Designing a minibinder against a Bacteroidota IS200-like protein

The target, a transposase IS200-like domain-containing protein from Bacteroidota: MEGGYRIRDQYKPHFITATVVDWIDVFTRQNHRDCVINSMKYCMQHRGMIVYAYVIMSNHIHMVIQSETGNLSEVLRDFKKFTAKTILDTIQTEPESRRVWMLERFKKATETHSRNKNYQFWKFGNHPKEIYSRKFLWTKINYIHKNPVKAGLVRNIEDYIYSSASNYVLKDGLVDVRLAM

The starting binder, 72 residues long: NKEEKIKDLKKAIRLMKEDIKEDLKKLTKALKFAKKHGGDPEETFRNFEKDQKDEIDDYLQDIKLILEEIKE

Predicted complex (target, then binder):
């Protein structure tokens, strides 16, 4: 049995982690990070996704998200499906020196149904943690924003372009997140 | 409700243990695949190790917060 994580209250904000299969550092390439950014924007505009905070790390993402329409599981599933499809297509069609072994790992990660055409990009599970208080909300937002500093990528949280830290500190960012109160 | 928060604490600990166990199984498979088909098994292990430390830190932070709420 996997971790038993389920989104019970589809209206509540949740802290989400999505990790690439085998911890592959897909997001060292800007085009793949931009796919995640564009998919967030699309889901915010067309799927009722509210994003309070995010970070795109080399092999995983963290988000604090909510659904306006109470279908958070569906929105998250659609987001992951779309990003997986787009990134896999990009790996197959654009310059990528890691293409062959990455696709072999993604194909091997598919389940036992033996469909050679199918790839799995995201590791199973989202590790959803329901945001049950304002204090917990800010604990997770701060955790998200500190990730790039802890990883040694930047000195200050607002210097990392691929997170919501700049939205909170500088009122500017790649995604128009909803600032938490 | 103190009793409900104790249940939350036990759940958090159990989930952390289950996640670590599952990730170790997946690591073994990923290392074997990297050796056989491509990729660098040492890079795979380093990425796993870094992510595991971050995940454990996140769980411990959650547990600490629940403990504080129990004492309130």

The binder laid two helices across the target. Helix 1 ran past target residues Y5, H127, K123 and W23 to E104 and R105. Helix 2 also met W23, then continued toward K129 and a target helix bearing K135, F136, K140 and Y143. All structures and binding changes here were computed, and none was checked by experiment.

Each variant was built on the current lead, initially the starting binder, and compared with it. Substitutions always refer to the binder.

1. D62Q with E69H was predicted to bind far worse. On helix 2, D62 had formed salt bridges with target K129 and K140, and E69 had hydrogen-bonded to target Y132. The variant could not be placed reliably, so its contacts were unknown, though losing two acids beside a lysine-rich surface is a plausible cause.

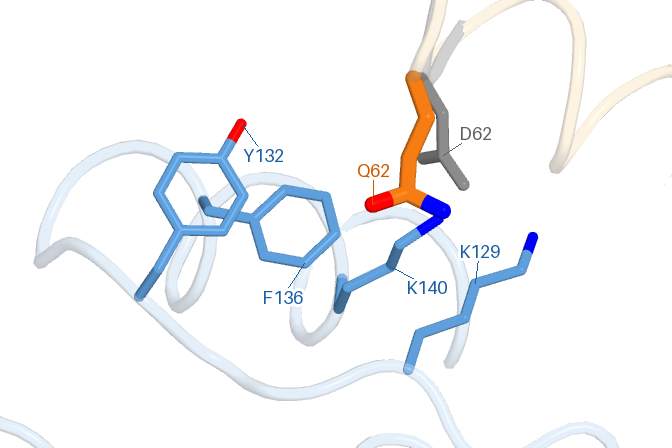
D62Q overlaid on the earlier design's pose near target K129, Y132, F136 and K140, with the old side chain gray, the new one orange and target residues blue. In every panel, a dashed line is a polar contact in that particular model; the discussion ignores those that don't recur across predictions.

2. E43Q with L65F improved the modelled interface and became the current lead. Both sit on helix 2. Neutral Q43 removed a like-charge pairing with target D25, while F65 kept leucine's contacts with target K135 and F136 and also reached Y132. Binder D54 gained hydrogen bonds to target H60 and H62. Less repulsion, broader aromatic contact or both could have helped.

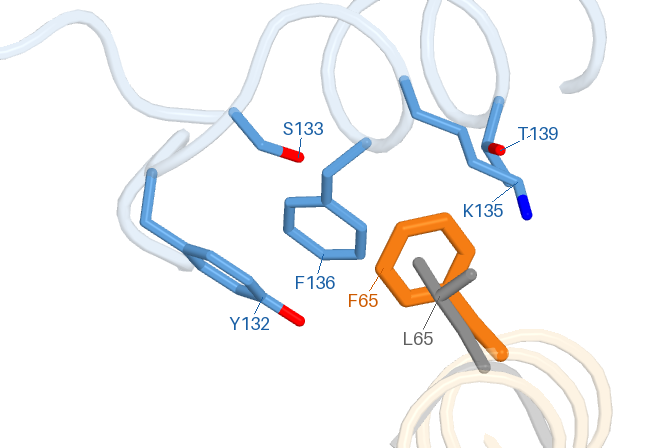
L65F beside target Y132, K135, F136 and T139.

3. E55S with D62F was inferior by the score. E55, on helix 2, had only grazed the target, and serine made no lasting contact. F62 lay against target Y132 and F136 but gave up the salt bridges to K129 and K140, suggesting that a ring was a poor exchange for the charge.

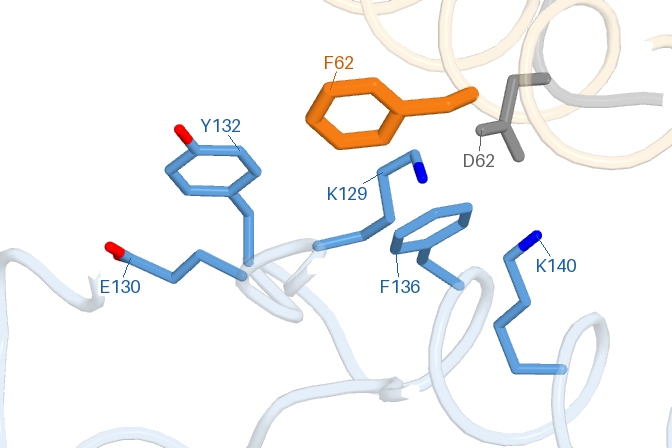
D62F among target K129, Y132, F136 and K140.

4. A30G with F33L was predicted to impair binding severely. On helix 1, A30 had rested against target D22, and F33 against E104, R105 and K108. No dependable pose emerged. Glycine tends to loosen helices and leucine lacks phenylalanine's broad face, so either may have hurt.

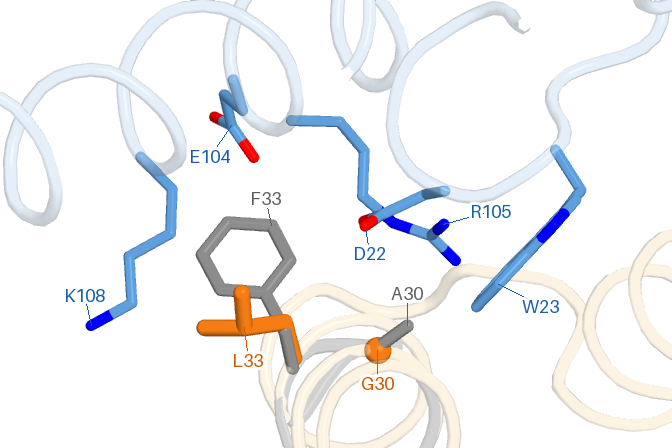
A30G and F33L overlaid on the earlier design's pose near target D22, E104, R105 and K108.

5. F48K alone made the modelled interface deteriorate sharply. F48, on helix 2, had been one of several residues surrounding target W23. The lysine variant had no trustworthy pose, probably because a charge was ill suited to this nonpolar spot.

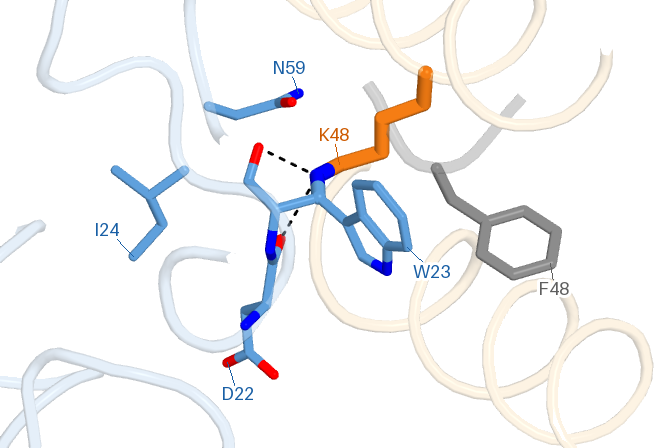
F48K near target D22, W23, I24 and N59.

6. D23F with G38D was far inferior by the score. Binder D23, on helix 1, had touched target W23 and formed a salt bridge with K123, while G38, in the loop, had skimmed target W101 and R105. The binding mode became uncertain. Phenylalanine cannot form that bridge, but replacing a flexible loop glycine could also have mattered.

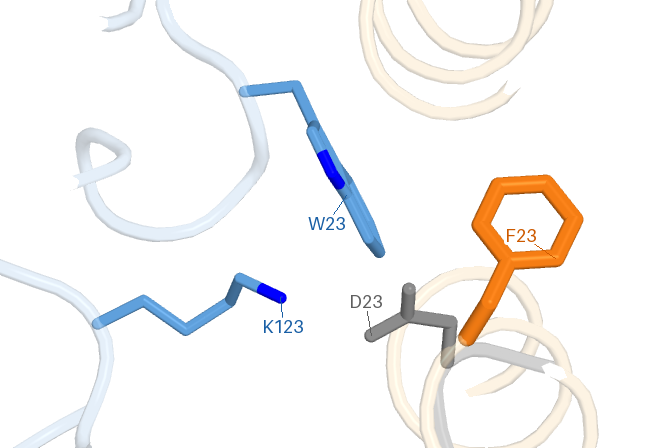
D23F overlaid on the earlier design's pose beside target W23 and K123.

7. K26D was predicted to bind better and took over as the current lead. On helix 1, K26 had held a positive charge close to target K123. Aspartate formed a salt bridge with that lysine and also contacted W23. Turning repulsion into attraction likely explained the gain, which came despite a lost hydrogen bond from binder T44 to target R105.

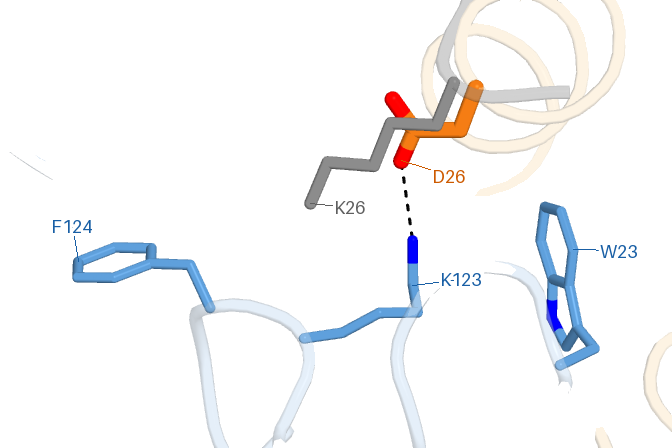
K26D beside target W23, K123 and F124.

8. With E18D and E69I, the modelled interface deteriorated greatly. Position 18, on helix 1, had no stable target contact before or after. Isoleucine at 69 lost both the hydrogen bond and the close contact with target Y132. That made E69I the likelier cause, although aspartate also favors helices less than glutamate does.

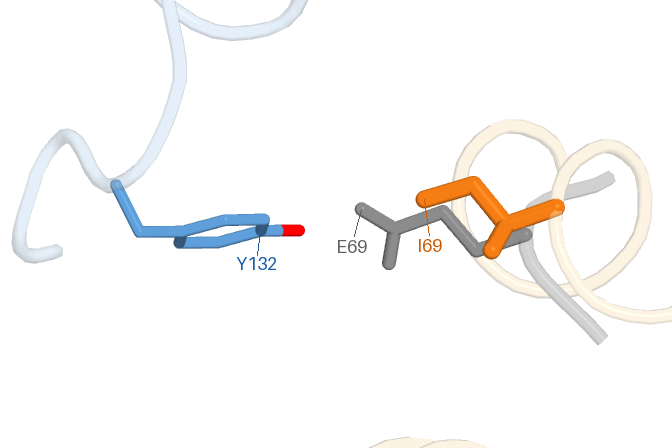
E69I near target Y132.

9. K50Y with D51A was predicted to improve binding, and the pair joined the current lead. On helix 2, K50 had made no persistent contact, whereas tyrosine settled against target M57, N59 and H60. A51 gave up aspartate's hydrogen bonds to target W23 and H60 but still touched W23. The ring's added surface may have outweighed those bonds, or alanine may itself have suited the tryptophan better.

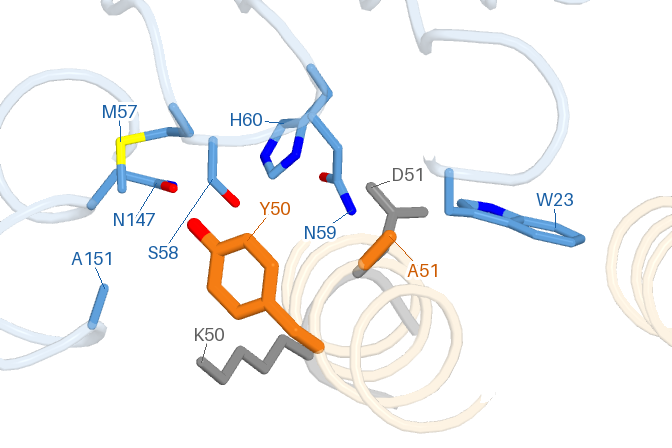
K50Y and D51A near target W23, M57, N59 and H60.

10. D23L with D62Q was predicted to bind much worse. L23 lost the salt bridge to target K123 and only brushed W23. Q62 still touched target K129 but lost the bridges to it and K140. Each helix thus surrendered a charge pairing, and neither loss could be blamed separately.

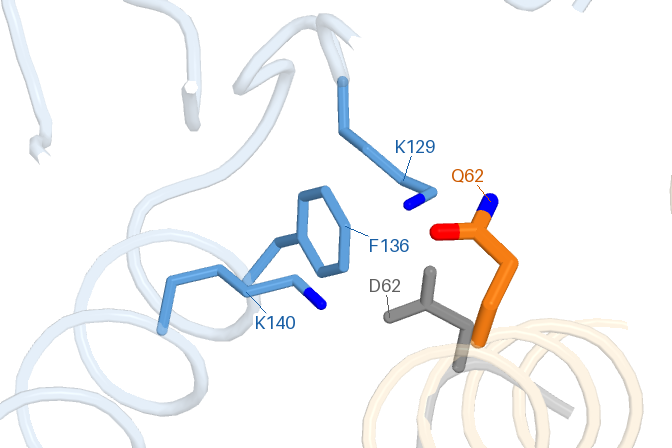
D62Q beside target K129, F136 and K140.

11. D57V left predicted binding about the same and was not kept. D57, on helix 2, had been at the fringe of target Y143 and K150. Valine sat more closely against Y143, but binder F65 lost contact with target T139, so small effects may have cancelled.

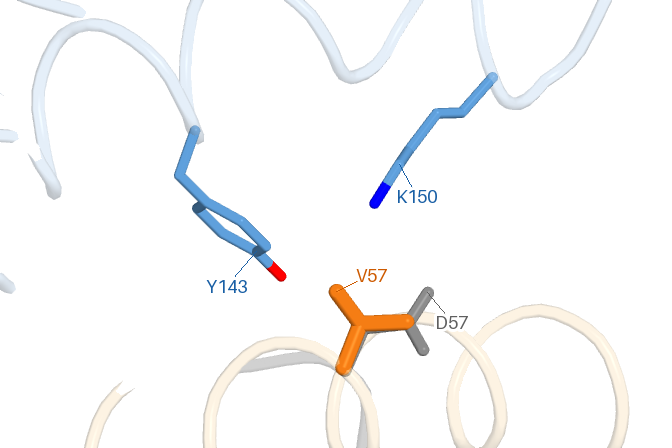
D57V near target Y143 and K150.

12. L27Y with Y59H was roughly level by the score, and the current lead stayed. Y27, on helix 1, contacted target W23 as leucine had. On helix 2, H59 kept only a glancing contact with target Y5, while binder D19 moved its hydrogen bond from target H127 to Y5, perhaps compensating.

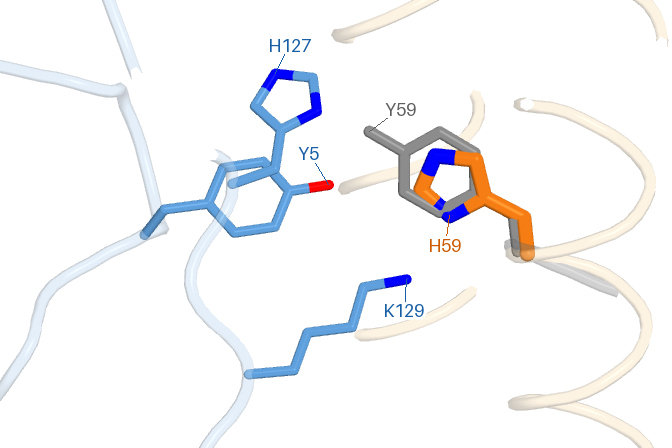
Y59H near target Y5, H127 and K129.

13. F48S with D58Q was predicted to impair binding. Serine still touched target W23, though it offers much less nonpolar surface. Further along helix 2, Q58 stayed against target F15 and Y143 but traded salt bridges with K129 and K140 for hydrogen bonds to T17 and K129. Either could have been costly, yet the decline was milder than with F48K, hinting that position 48 tolerated a small neutral residue better than lysine.

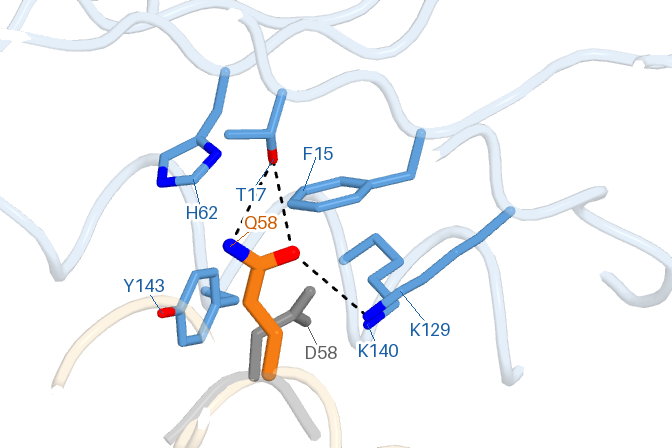
D58Q among target F15, T17, K129, K140 and Y143.

14. A30M with D54A brought a large deterioration of the modelled interface. M30 kept its contact with target D22 and added W23. A54, on helix 2, retained a backbone hydrogen bond to target Y143 but lost the side-chain bonds to H60, H62, Y143 and N147. Losing this network was the most apparent explanation, though methionine's bulk could not be excluded.

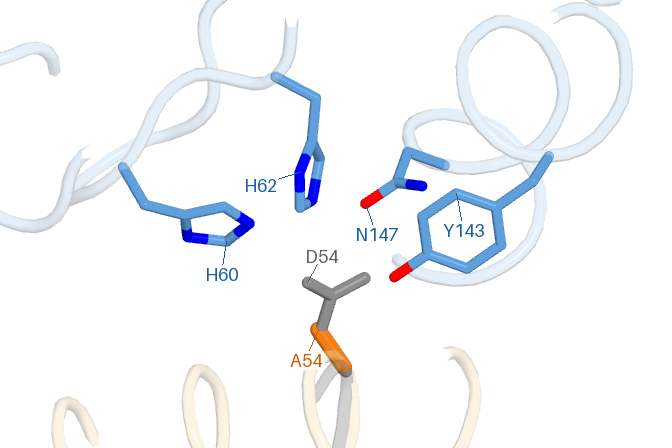
D54A beside target H60, H62, Y143 and N147.

15. E55Q made little difference to predicted binding and was not adopted. Glutamate had lightly touched target H127, and glutamine did likewise with H127 and T17. Charge appeared to matter little at this peripheral position.

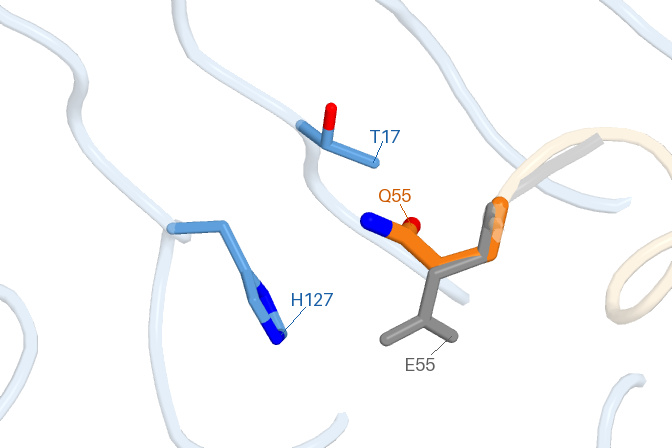
E55Q near target T17 and H127.

The best design was variant 9, carrying K26D, E43Q, K50Y, D51A and L65F. It was predicted to bind far better than the starting binder, and its interface was modelled with confidence.

Its sequence: NKEEKIKDLKKAIRLMKEDIKEDLKDLTKALKFAKKHGGDPEQTFRNFEYAQKDEIDDYLQDIKFILEEIKE

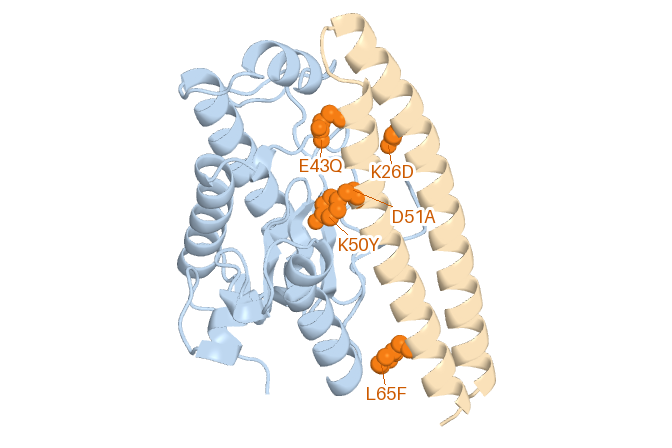
The final complex, with the target pale blue, the binder pale orange and side chains that differ from the start as orange spheres.

For this target, the predictions favor acids facing its lysines: binder D23 and D26 at K123, and D58 and D62 at K129 and K140. They also favor hydrogen-bond acceptors, with D54 at target H60, H62, Y143 and N147, and E69 at Y132. Among these positions, only 26 was tested alone.

The predictions also favor binder F48, supported by L27 and A51, around target W23. The other preferred aromatics are F33 against target E104 and R105, Y50 against M57, N59 and H60, and F65 against Y132, K135 and F136, although each was changed only as part of a pair. Binder positions 55 and 57 appear more forgiving.

They argue against lysine at binder position 48, like charges facing target K123 or possibly D25, and swapping well-paired acids for neutral side chains, even ones that add surface contact.